# Designing a minibinder against an SCP2 domain-containing protein

The target is an SCP2 domain-containing protein from Actinomycetota.

Target sequence: MASVDECRQALHDLAARLDANAETRGKLDLDRTLACRVTDLGTAFHARLTGGRLVDITDGDDPKAKIALTAASDDLIALVTGKLDVTKAVASRQVSIKANPFDLLKLRKLL

Starting binder: SEEEREELRRLAEEYSYSGDNESILAVMFLAEDGIISKRQGIRLLRRAERLGNRYARDFANILEQ

Predicted structure:
């Protein structure tokens, strides 16, 4: 079980990693609000995914977010650090992702 | 493990009947990763298409390319 601070830092680390790659042509062409709900901590984060970047990371839920991820704290960190097998996690329902499925195919490149 | 892969193959059949977007995405990912064959993934996505999922046709077409 990770802390709220560890989850927040992992999201900021992901954002920094995406910023380092933002100039690559043909990168993610998506502009979506994102919510991340952390089940074992009872907390959430929201952000915006735009131009291959993750920006405006903020504590709290966005109930209208176009992409909603629900996971336990350790799974969230494993997912955003690239240590989680996304296929197995989604297929086994270890994590839940609600979004337009084409958006999720694009997002697979980031994770 | 091989037990995990076999369970995921069984779940793919169930997901093709569920027809919701997360289930269709799971079938697509399983086929792209080779846990089920592309041929099997196409079959399951065509079933989901017949059962009403709006994205399943496009996903099956992507696997056929």
């Amino acid at each position: 079980m990770a802390s709220v601070d560890e989850c927040r830092q992992a999201l900021h680390d992901l954002a920094a990693r995406l910023d380092a790659n933002a100039e690559t042509r043909g990168k993610l062409d998506l502009d979506r609000t994102l919510a991340c709900r952390v089940t074992d901590l009872g907390t959430a984060f929201h952000a915006r995914l735009t131009g291959g970047r993750l920006v405006d990371i903020t504590d709290g839920d966005d109930p209208k977010a176009k992409i909603a991820l629900t996971a336990a704290s350790d799974d969230l960190i494993a997912l955003v650090t690239g240590k989680l097998d996304v296929t197995k996690a989604v297929a086994s329902r270890q994590v839940s992702i609600k979004a337009n499925p084409f958006d999720l195919l694009k997002l697979r490149k980031l994770l | 493990s091989e037990e995990e892969r076999e369970e995921l193959r069984r779940l793919a059949e169930e997901y093709s009947y569920s027809g919701d977007n997360e289930s269709i995405l799971a079938v697509m990912f399983l086929a792209e990763d080779g846990i089920i064959s592309k041929r099997q993934g196409i079959r399951l996505l065509r079933r989901a298409e017949r059962l009403g999922n709006r994205y399943a046709r496009d996903f099956a077409n992507i696997l056929e390319q």

All structures and outcomes here are computed predictions, not laboratory measurements.

## D20L, F29Y, E32D and D58T

The starting binder is the initial baseline. Its D20 grazes target R93, its E32 forms a salt bridge with R108, its D58 rests against F102, and its F29 packs against V86, T87, V90, L105 and R108. What happens when all four binder residues change together?

By the model, this design is far less likely to bind. It has no reliable pose, so its contacts are unknown and no single substitution can be blamed.

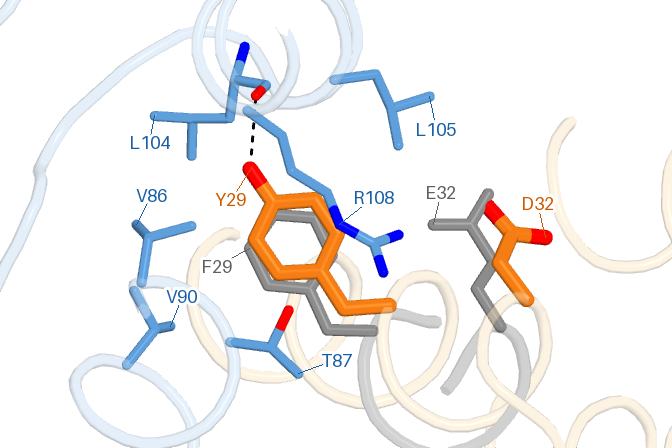
F29Y and E32D near target T87, V90, L105 and R108, with old side chains in gray, new ones in orange and target residues in blue. These views use one predicted model apiece and draw its polar contacts as dashes; only those that persist from model to model count as bonds in the text.

## F29V

Binder F29, on helix 2, spans the target patch of V86, T87, V90, L105 and R108. How does valine alone do in its place?

The design is far less likely to bind, by the model, and no dependable pose emerges. Valine is hydrophobic but much smaller, and probably leaves this patch underfilled when the neighbouring binder residues are L25 and A26.

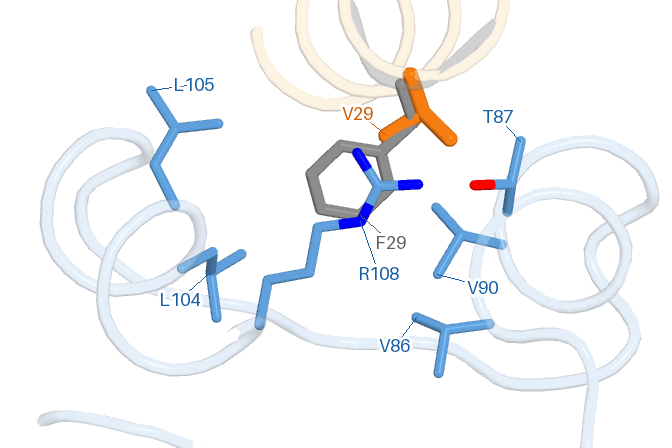
F29V laid onto the earlier design's pose, near target V86, T87, V90, L105 and R108.

## L11K and S18E

On helix 1, binder L11 only brushes target A91, and S18 has no steady partner. What comes of putting charges at both positions?

The model finds this design more likely to bind, and it becomes the baseline. E18 forms a salt bridge with target R93, while K11 lightly touches A91 and S92. Binder L25 loses contact with target L105. The new charge pair is a plausible source of the gain, though neither substitution is tested alone.

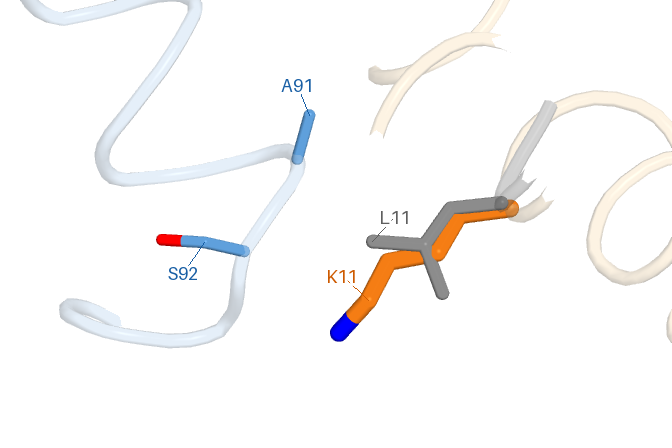
L11K beside target A91 and S92.

## E4N and L8E

In the baseline, binder E4 forms a salt bridge with target K88, and L8 packs against A91 and S92. What if the first loses its charge and the second acquires one?

Binding becomes far less likely in the model, which cannot place the binder with confidence. Losing the salt bridge could be responsible, as could putting a carboxylate where leucine lay against the target.

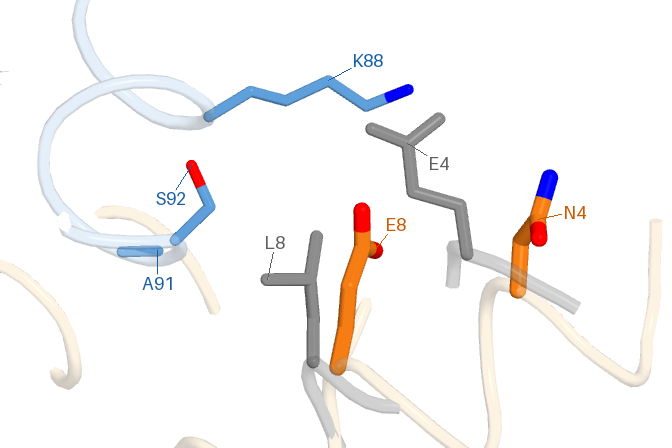
L8E and E4N near target K88, A91 and S92.

## E22Q and F29D

Binder E22 hydrogen-bonds to target S96 and the I97 backbone, and pairs with K98. Binder F29 now packs against T87, L105 and R108. How do glutamine and aspartate compare?

This design is far less likely to bind, by the model, and its pose is uncertain. Glutamine cannot keep the salt bridge, and aspartate brings charge to a largely nonpolar contact, despite target R108 nearby. Either could contribute.

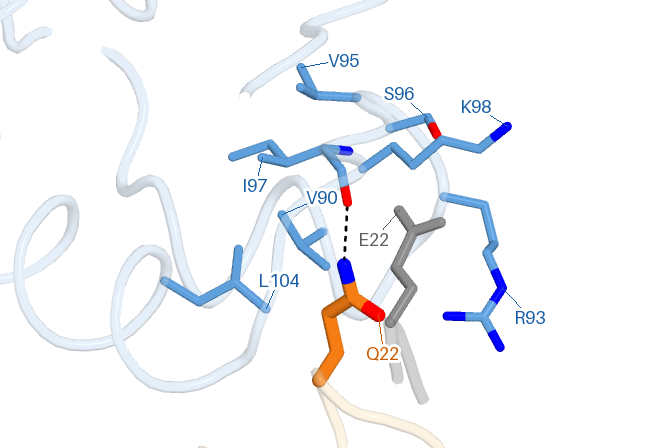
E22Q near target S96, I97 and K98.

## Y15R

Binder Y15 packs against target A91 and R93 and hydrogen-bonds to the A91 backbone. What does arginine do here?

The model rates the design about as likely to bind as the baseline, which is kept. R15 hydrogen-bonds to the backbone of target V90 and A91 and lies against R93, while binder A26 gains contact with V90. These contacts may offset the cost of bringing like charges together.

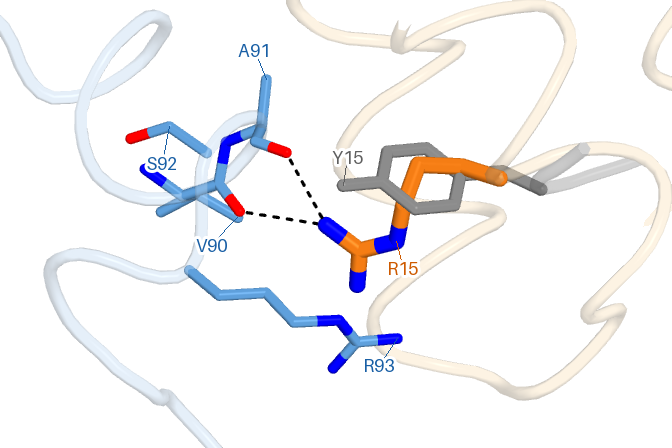
Y15R beside target V90, A91, S92 and R93.

## E64L

Binder E64, near the end of helix 4, makes no steady contact with the target. Does a leucine there matter?

By the model, the design is less likely to bind, so the baseline stands. L64 has no steady target contact either, and binder F29 gains one with target V86. The contacts do not explain the decline.

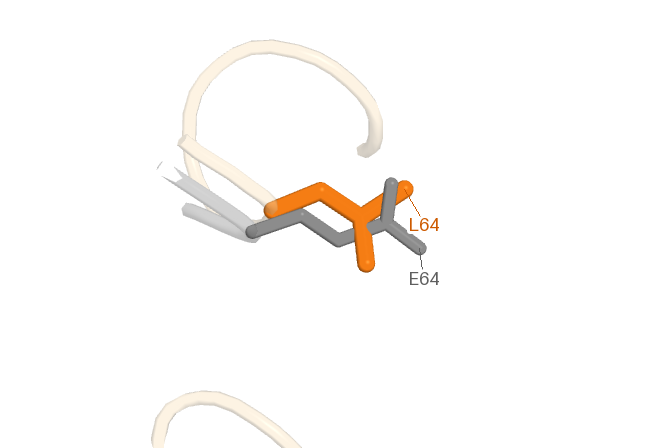
E64L, with no target residue close enough to be drawn.

## Y15R, L25F, A26L and D58R

Binder Y15 lies against target A91 and R93, L25 against P101 and L104, A26 against A91, and D58 against F102. What follows from two arginines and two larger hydrophobic residues?

The result is more likely to bind, by the model, and all four substitutions enter the baseline. F25 reaches target T87, V90, L104, L105 and R108, and L26 covers T87, V90 and A91. R15 hydrogen-bonds to the V90 backbone and lies along R93, while R58 keeps the F102 contact. Binder N21 gains a hydrogen bond to the target's A99 backbone, though binder E22 and S23 lose theirs to S96 and R93.

Fuller hydrophobic packing by helix 2 is a likely reason. Y15R made little difference alone, but the other substitutions cannot be separated.

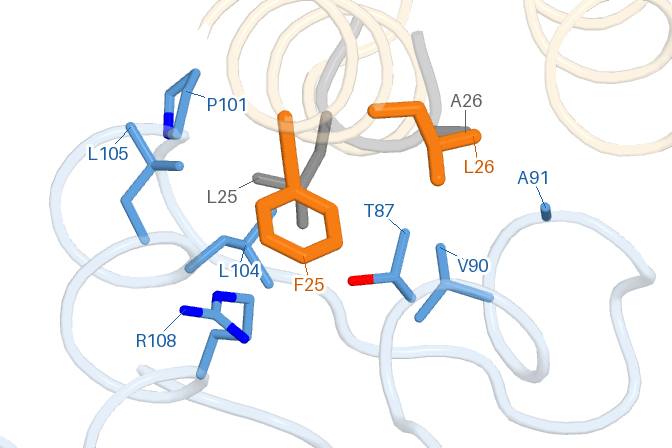
L25F and A26L against target T87, V90, A91, L104, L105 and R108.

## R15V and Y55F

Binder R15 touches target R93 and bonds to the V90 backbone, while Y55 on helix 4 packs against N100, P101 and F102. What is the effect of making both nonpolar?

The model makes this design far less likely to bind. F55 keeps the tyrosine's packing partners, but V15 has no steady contact. Binder L8 also loses target K88, and binder F25 loses T87. Valine's short reach is the more obvious suspect, although the missing hydroxyl at 55 may matter too.

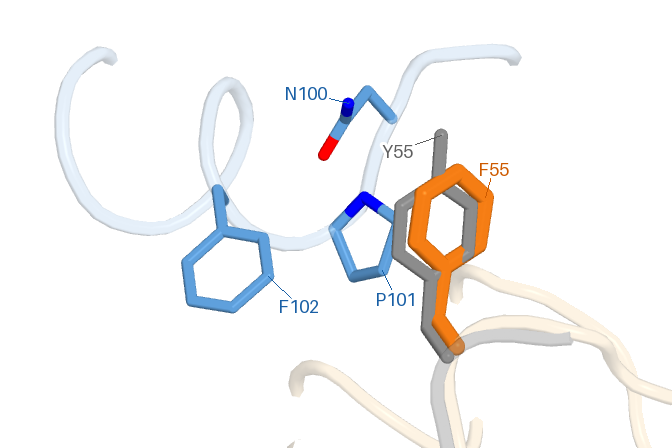
Y55F beside target N100, P101 and F102.

## R15E, F29L, Y55L and R58A

Binder R15 contacts target V90 and R93, F29 contacts T87 and R108, Y55 covers N100 to F102, and R58 leans on F102. How does a charge reversal fare alongside three smaller side chains?

It is far less likely to bind, by the model. The pose shifts, and E15 pairs with target R93 while binder E18 loses that salt bridge. L29 packs against target T87, V90 and R108, but L55 has no steady partner and A58 only skims P101. The new charge pair may be poor compensation for helix 4's lost packing.

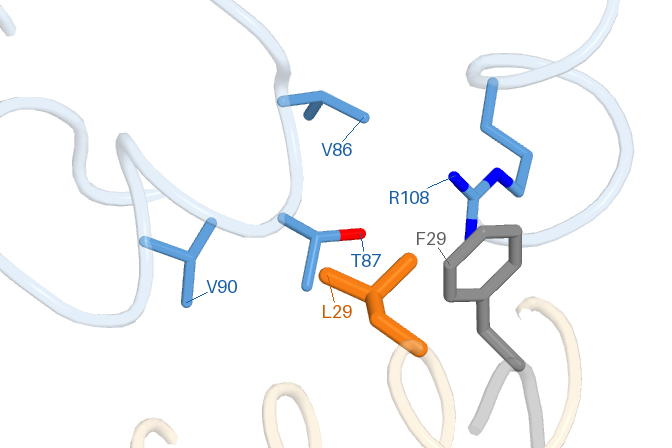
F29L near target V86, T87, V90 and R108.

## R15E, N21K, F29R and F59W

Binder R15 meets target V90 and R93, and N21 bonds to the A99 backbone and touches P101. Binder F29 lies against T87 and R108, and F59 against P101, F102 and L105. What do three charged replacements and a larger ring bring?

The model judges binding far less likely and finds no trustworthy pose. R29 might repel target R108, and W59 might crowd its site, but these are guesses among simultaneous changes.

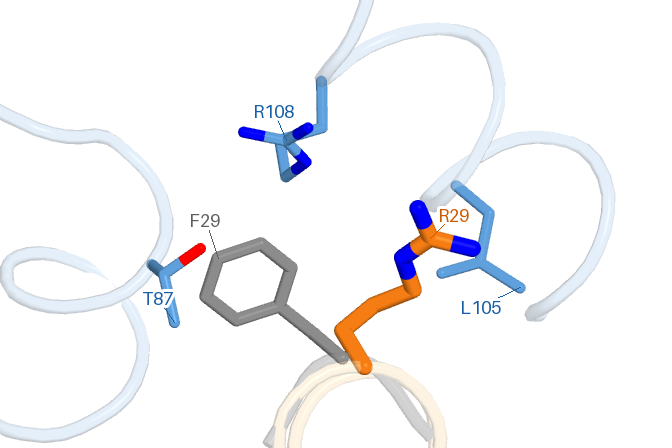
F29R laid onto the earlier design's pose, near target T87, L105 and R108.

## E18W and R58Q

Binder E18 forms a salt bridge with target R93, and R58 packs against F102. Can uncharged side chains serve at these positions?

By the model, this design is far less likely to bind. W18 packs against target R93 and Q58 still touches F102, but the salt bridge is gone and binder R15 no longer packs on R93. A ring may be a poor exchange for the opposite charge, although R58Q could share the blame.

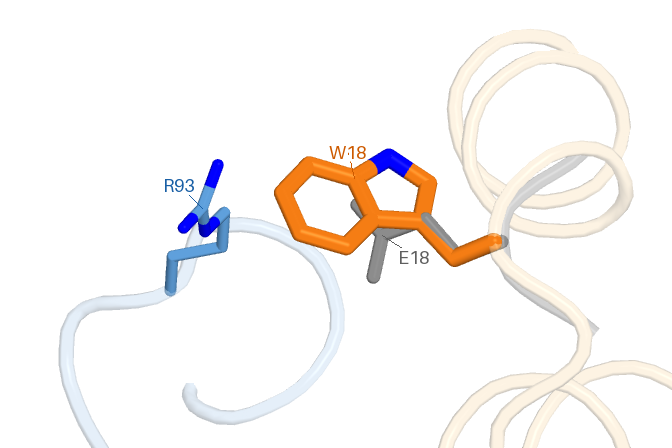
E18W beside target R93.

## F25E and F29Y

Binder F25 spans target T87, V90, L104, L105 and R108, with F29 alongside at T87 and R108. What happens when both become more polar?

Binding is far less likely, according to the model. E25 keeps only target L104, while Y29 touches T87, V90, L104 and R108. Binder L26 loses T87 and V90. Exchanging the central ring for a charge probably disrupts the hydrophobic packing, though the tyrosine's part is not isolated.

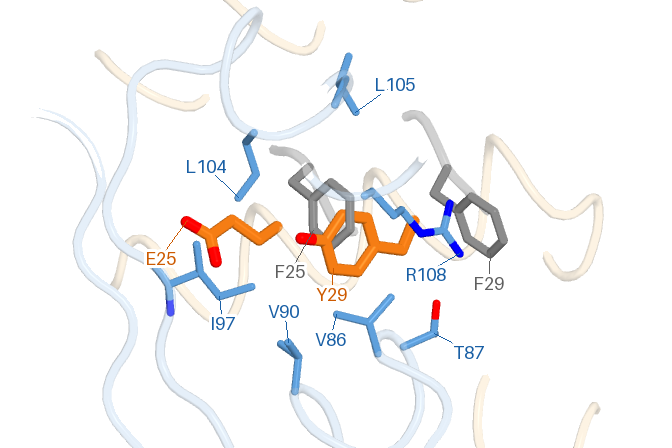
F25E and F29Y near target T87, V90, L104, L105 and R108.

## F25Y

Binder F25 again starts against target T87, V90, L104, L105 and R108. What does adding just a hydroxyl do?

This design is about as likely to bind, by the model, and the baseline keeps F25. Y25 hydrogen-bonds to target T87 and retains most of the packing, but neither it nor binder L26 now packs against V90. The ring appears to be what matters, with the new bond perhaps balancing the lost contact.

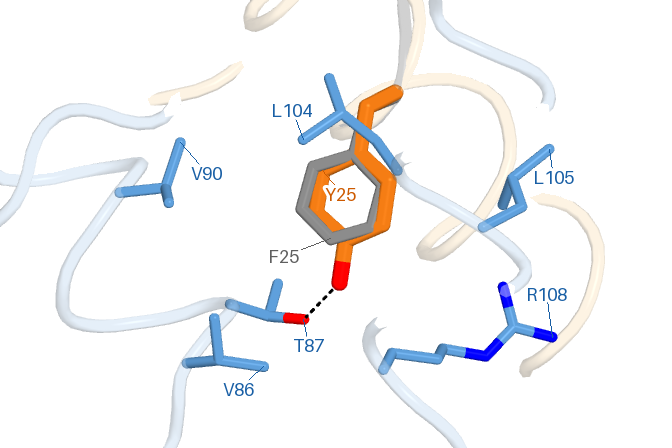
F25Y near target T87, V90, L104, L105 and R108.

## E4D, N21D, F25E and I62E

Binder E4 pairs with target K88, N21 contacts A99 and P101, and F25 fills the patch between T87 and L105. Binder I62 has no steady partner. How does the design fare with acidic residues at all four?

The model rates it far less likely to bind. In a shifted pose, D4 keeps the bridge to target K88 and E62 touches P101. D21 loses the A99 backbone bond and just grazes K98, and E25 again holds only L104. The repeat casts suspicion on F25E without isolating it.

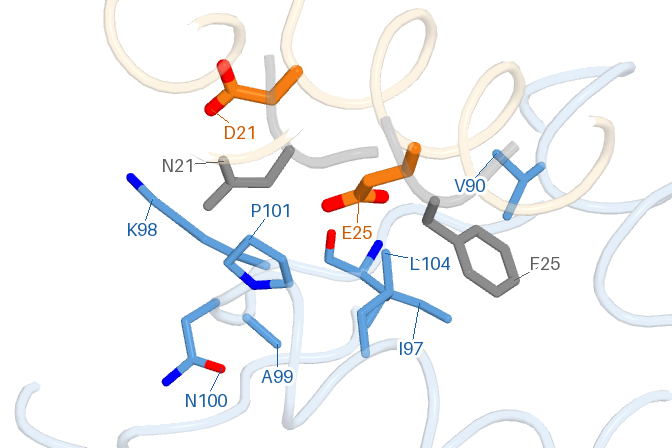
F25E and N21D near target V90, K98, A99, P101 and L104.

## E18G, N21T, Y55L and F59L

Binder E18 pairs with target R93, and N21 bonds to the A99 backbone. Binder Y55 and F59 both cover P101 and F102, extending to N100 and L105 respectively. What results from replacing all four?

This design is far less likely to bind, by the model, with no convincing pose. Glycine cannot form the salt bridge, and leucines offer less surface than rings, so several contacts may fail together.

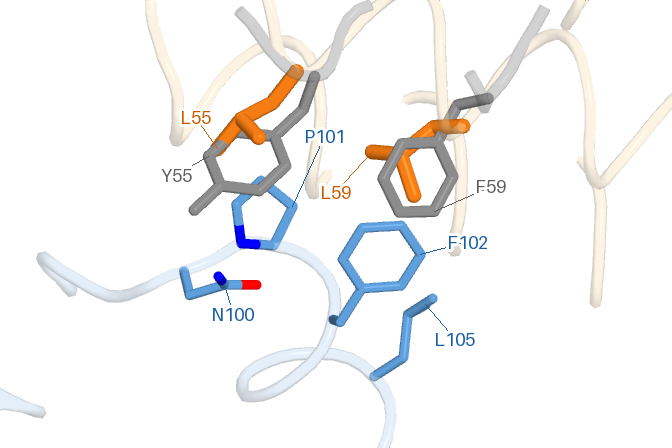
Y55L and F59L near target N100, P101, F102 and L105.

## K11F and R58P

Binder K11 packs against target A91, and R58 against F102. How do phenylalanine and proline compare?

In the model, the design is far less likely to bind. F11 packs against target A91 and S92, while P58 has no steady contact. Proline lacks the backbone NH that a helix uses for hydrogen bonding and may distort helix 4, though K11F is not cleared.

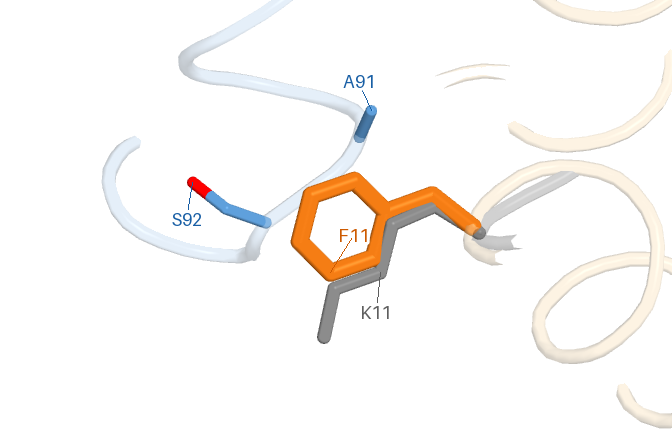
K11F beside target A91 and S92.

## R15P

Binder R15 bonds to the backbone of target V90 and lies along R93. What does proline alone do at this point in helix 1?

It leaves the design far less likely to bind, by the model. P15 makes no steady target contact. Like valine earlier, it probably lacks the reach and hydrogen bonding that tyrosine and arginine provide, and it may also bend the helix.

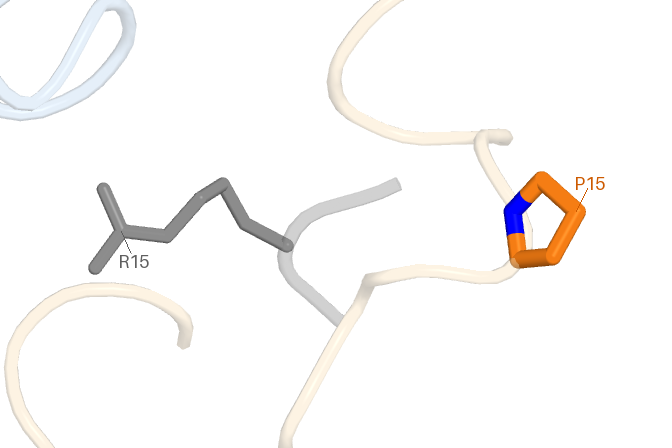
R15P, with the old binder laid onto the new pose and no target residue close enough to be drawn.

## F29V with F25 and L26

In the current baseline, binder F29 packs against target T87 and R108. How does valine do in these surroundings?

The design is more likely to bind, by the model, and becomes the baseline. V29 keeps both contacts. Binder D33 gains a salt bridge with target R108 and binder I62 packs against F102, while binder F25 loses T87.

The same substitution was strongly unfavorable in the starting binder. Binder F25 and L26 now cover much of the patch that F29 once filled, so a smaller residue may let the helix settle better.

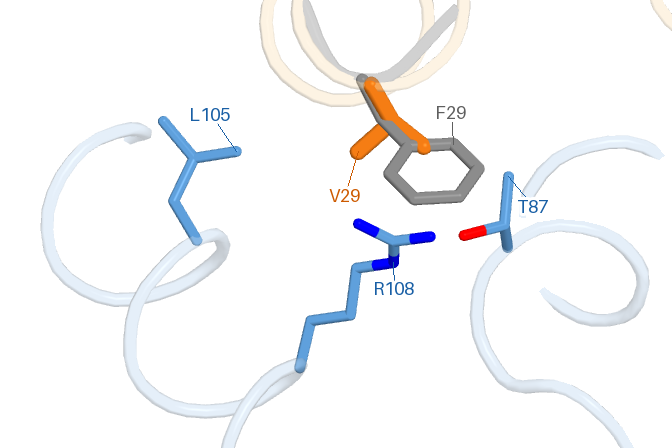
F29V near target T87, L105 and R108.

## What this target wants from a binder

The best design carries L11K, Y15R, S18E, L25F, A26L, F29V and D58R. By the model, it is far more likely to bind than the starting binder, and its interface is predicted with confidence.

Final binder: SEEEREELRRKAEERSYEGDNESIFLVMVLAEDGIISKRQGIRLLRRAERLGNRYARRFANILEQ

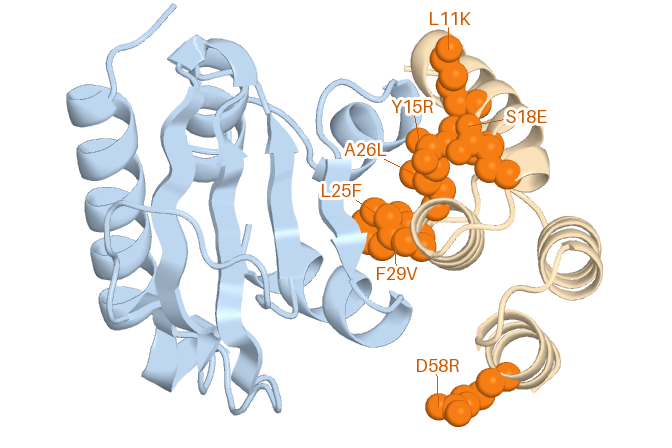
The final complex, with the target in pale blue, the binder in pale orange and side chains that differ from the start as orange spheres.

The predictions favor a hydrophobic face on helix 2 against target T87, V90, A91, L104, L105 and R108. That means phenylalanine or tyrosine at binder position 25, with leucine at 26. Valine is preferred at 29 in that setting, whereas phenylalanine does far better beside the original L25 and A26. On helix 4, the favored designs keep binder Y55 and F59 over target P101 and F102, with R58 and I62 also touching F102.

Around this core, the predictions favor acidic residues at binder positions 4, 18 and 33, facing target K88, R93 and R108. Position 15 suits a long hydrogen-bond donor, arginine or tyrosine, and binder N21 and E22 bond to the target backbone at A99 and I97. Many of these preferences rest on combined substitutions or retained contacts, so they are less certain individually.

The predictions count against charge at binder positions 25 and 29, short side chains at 15, proline within the helices and leucine in place of helix 4's rings, again mostly from combined changes. They also disfavor leucine at 64, even though it has no steady contact with the target.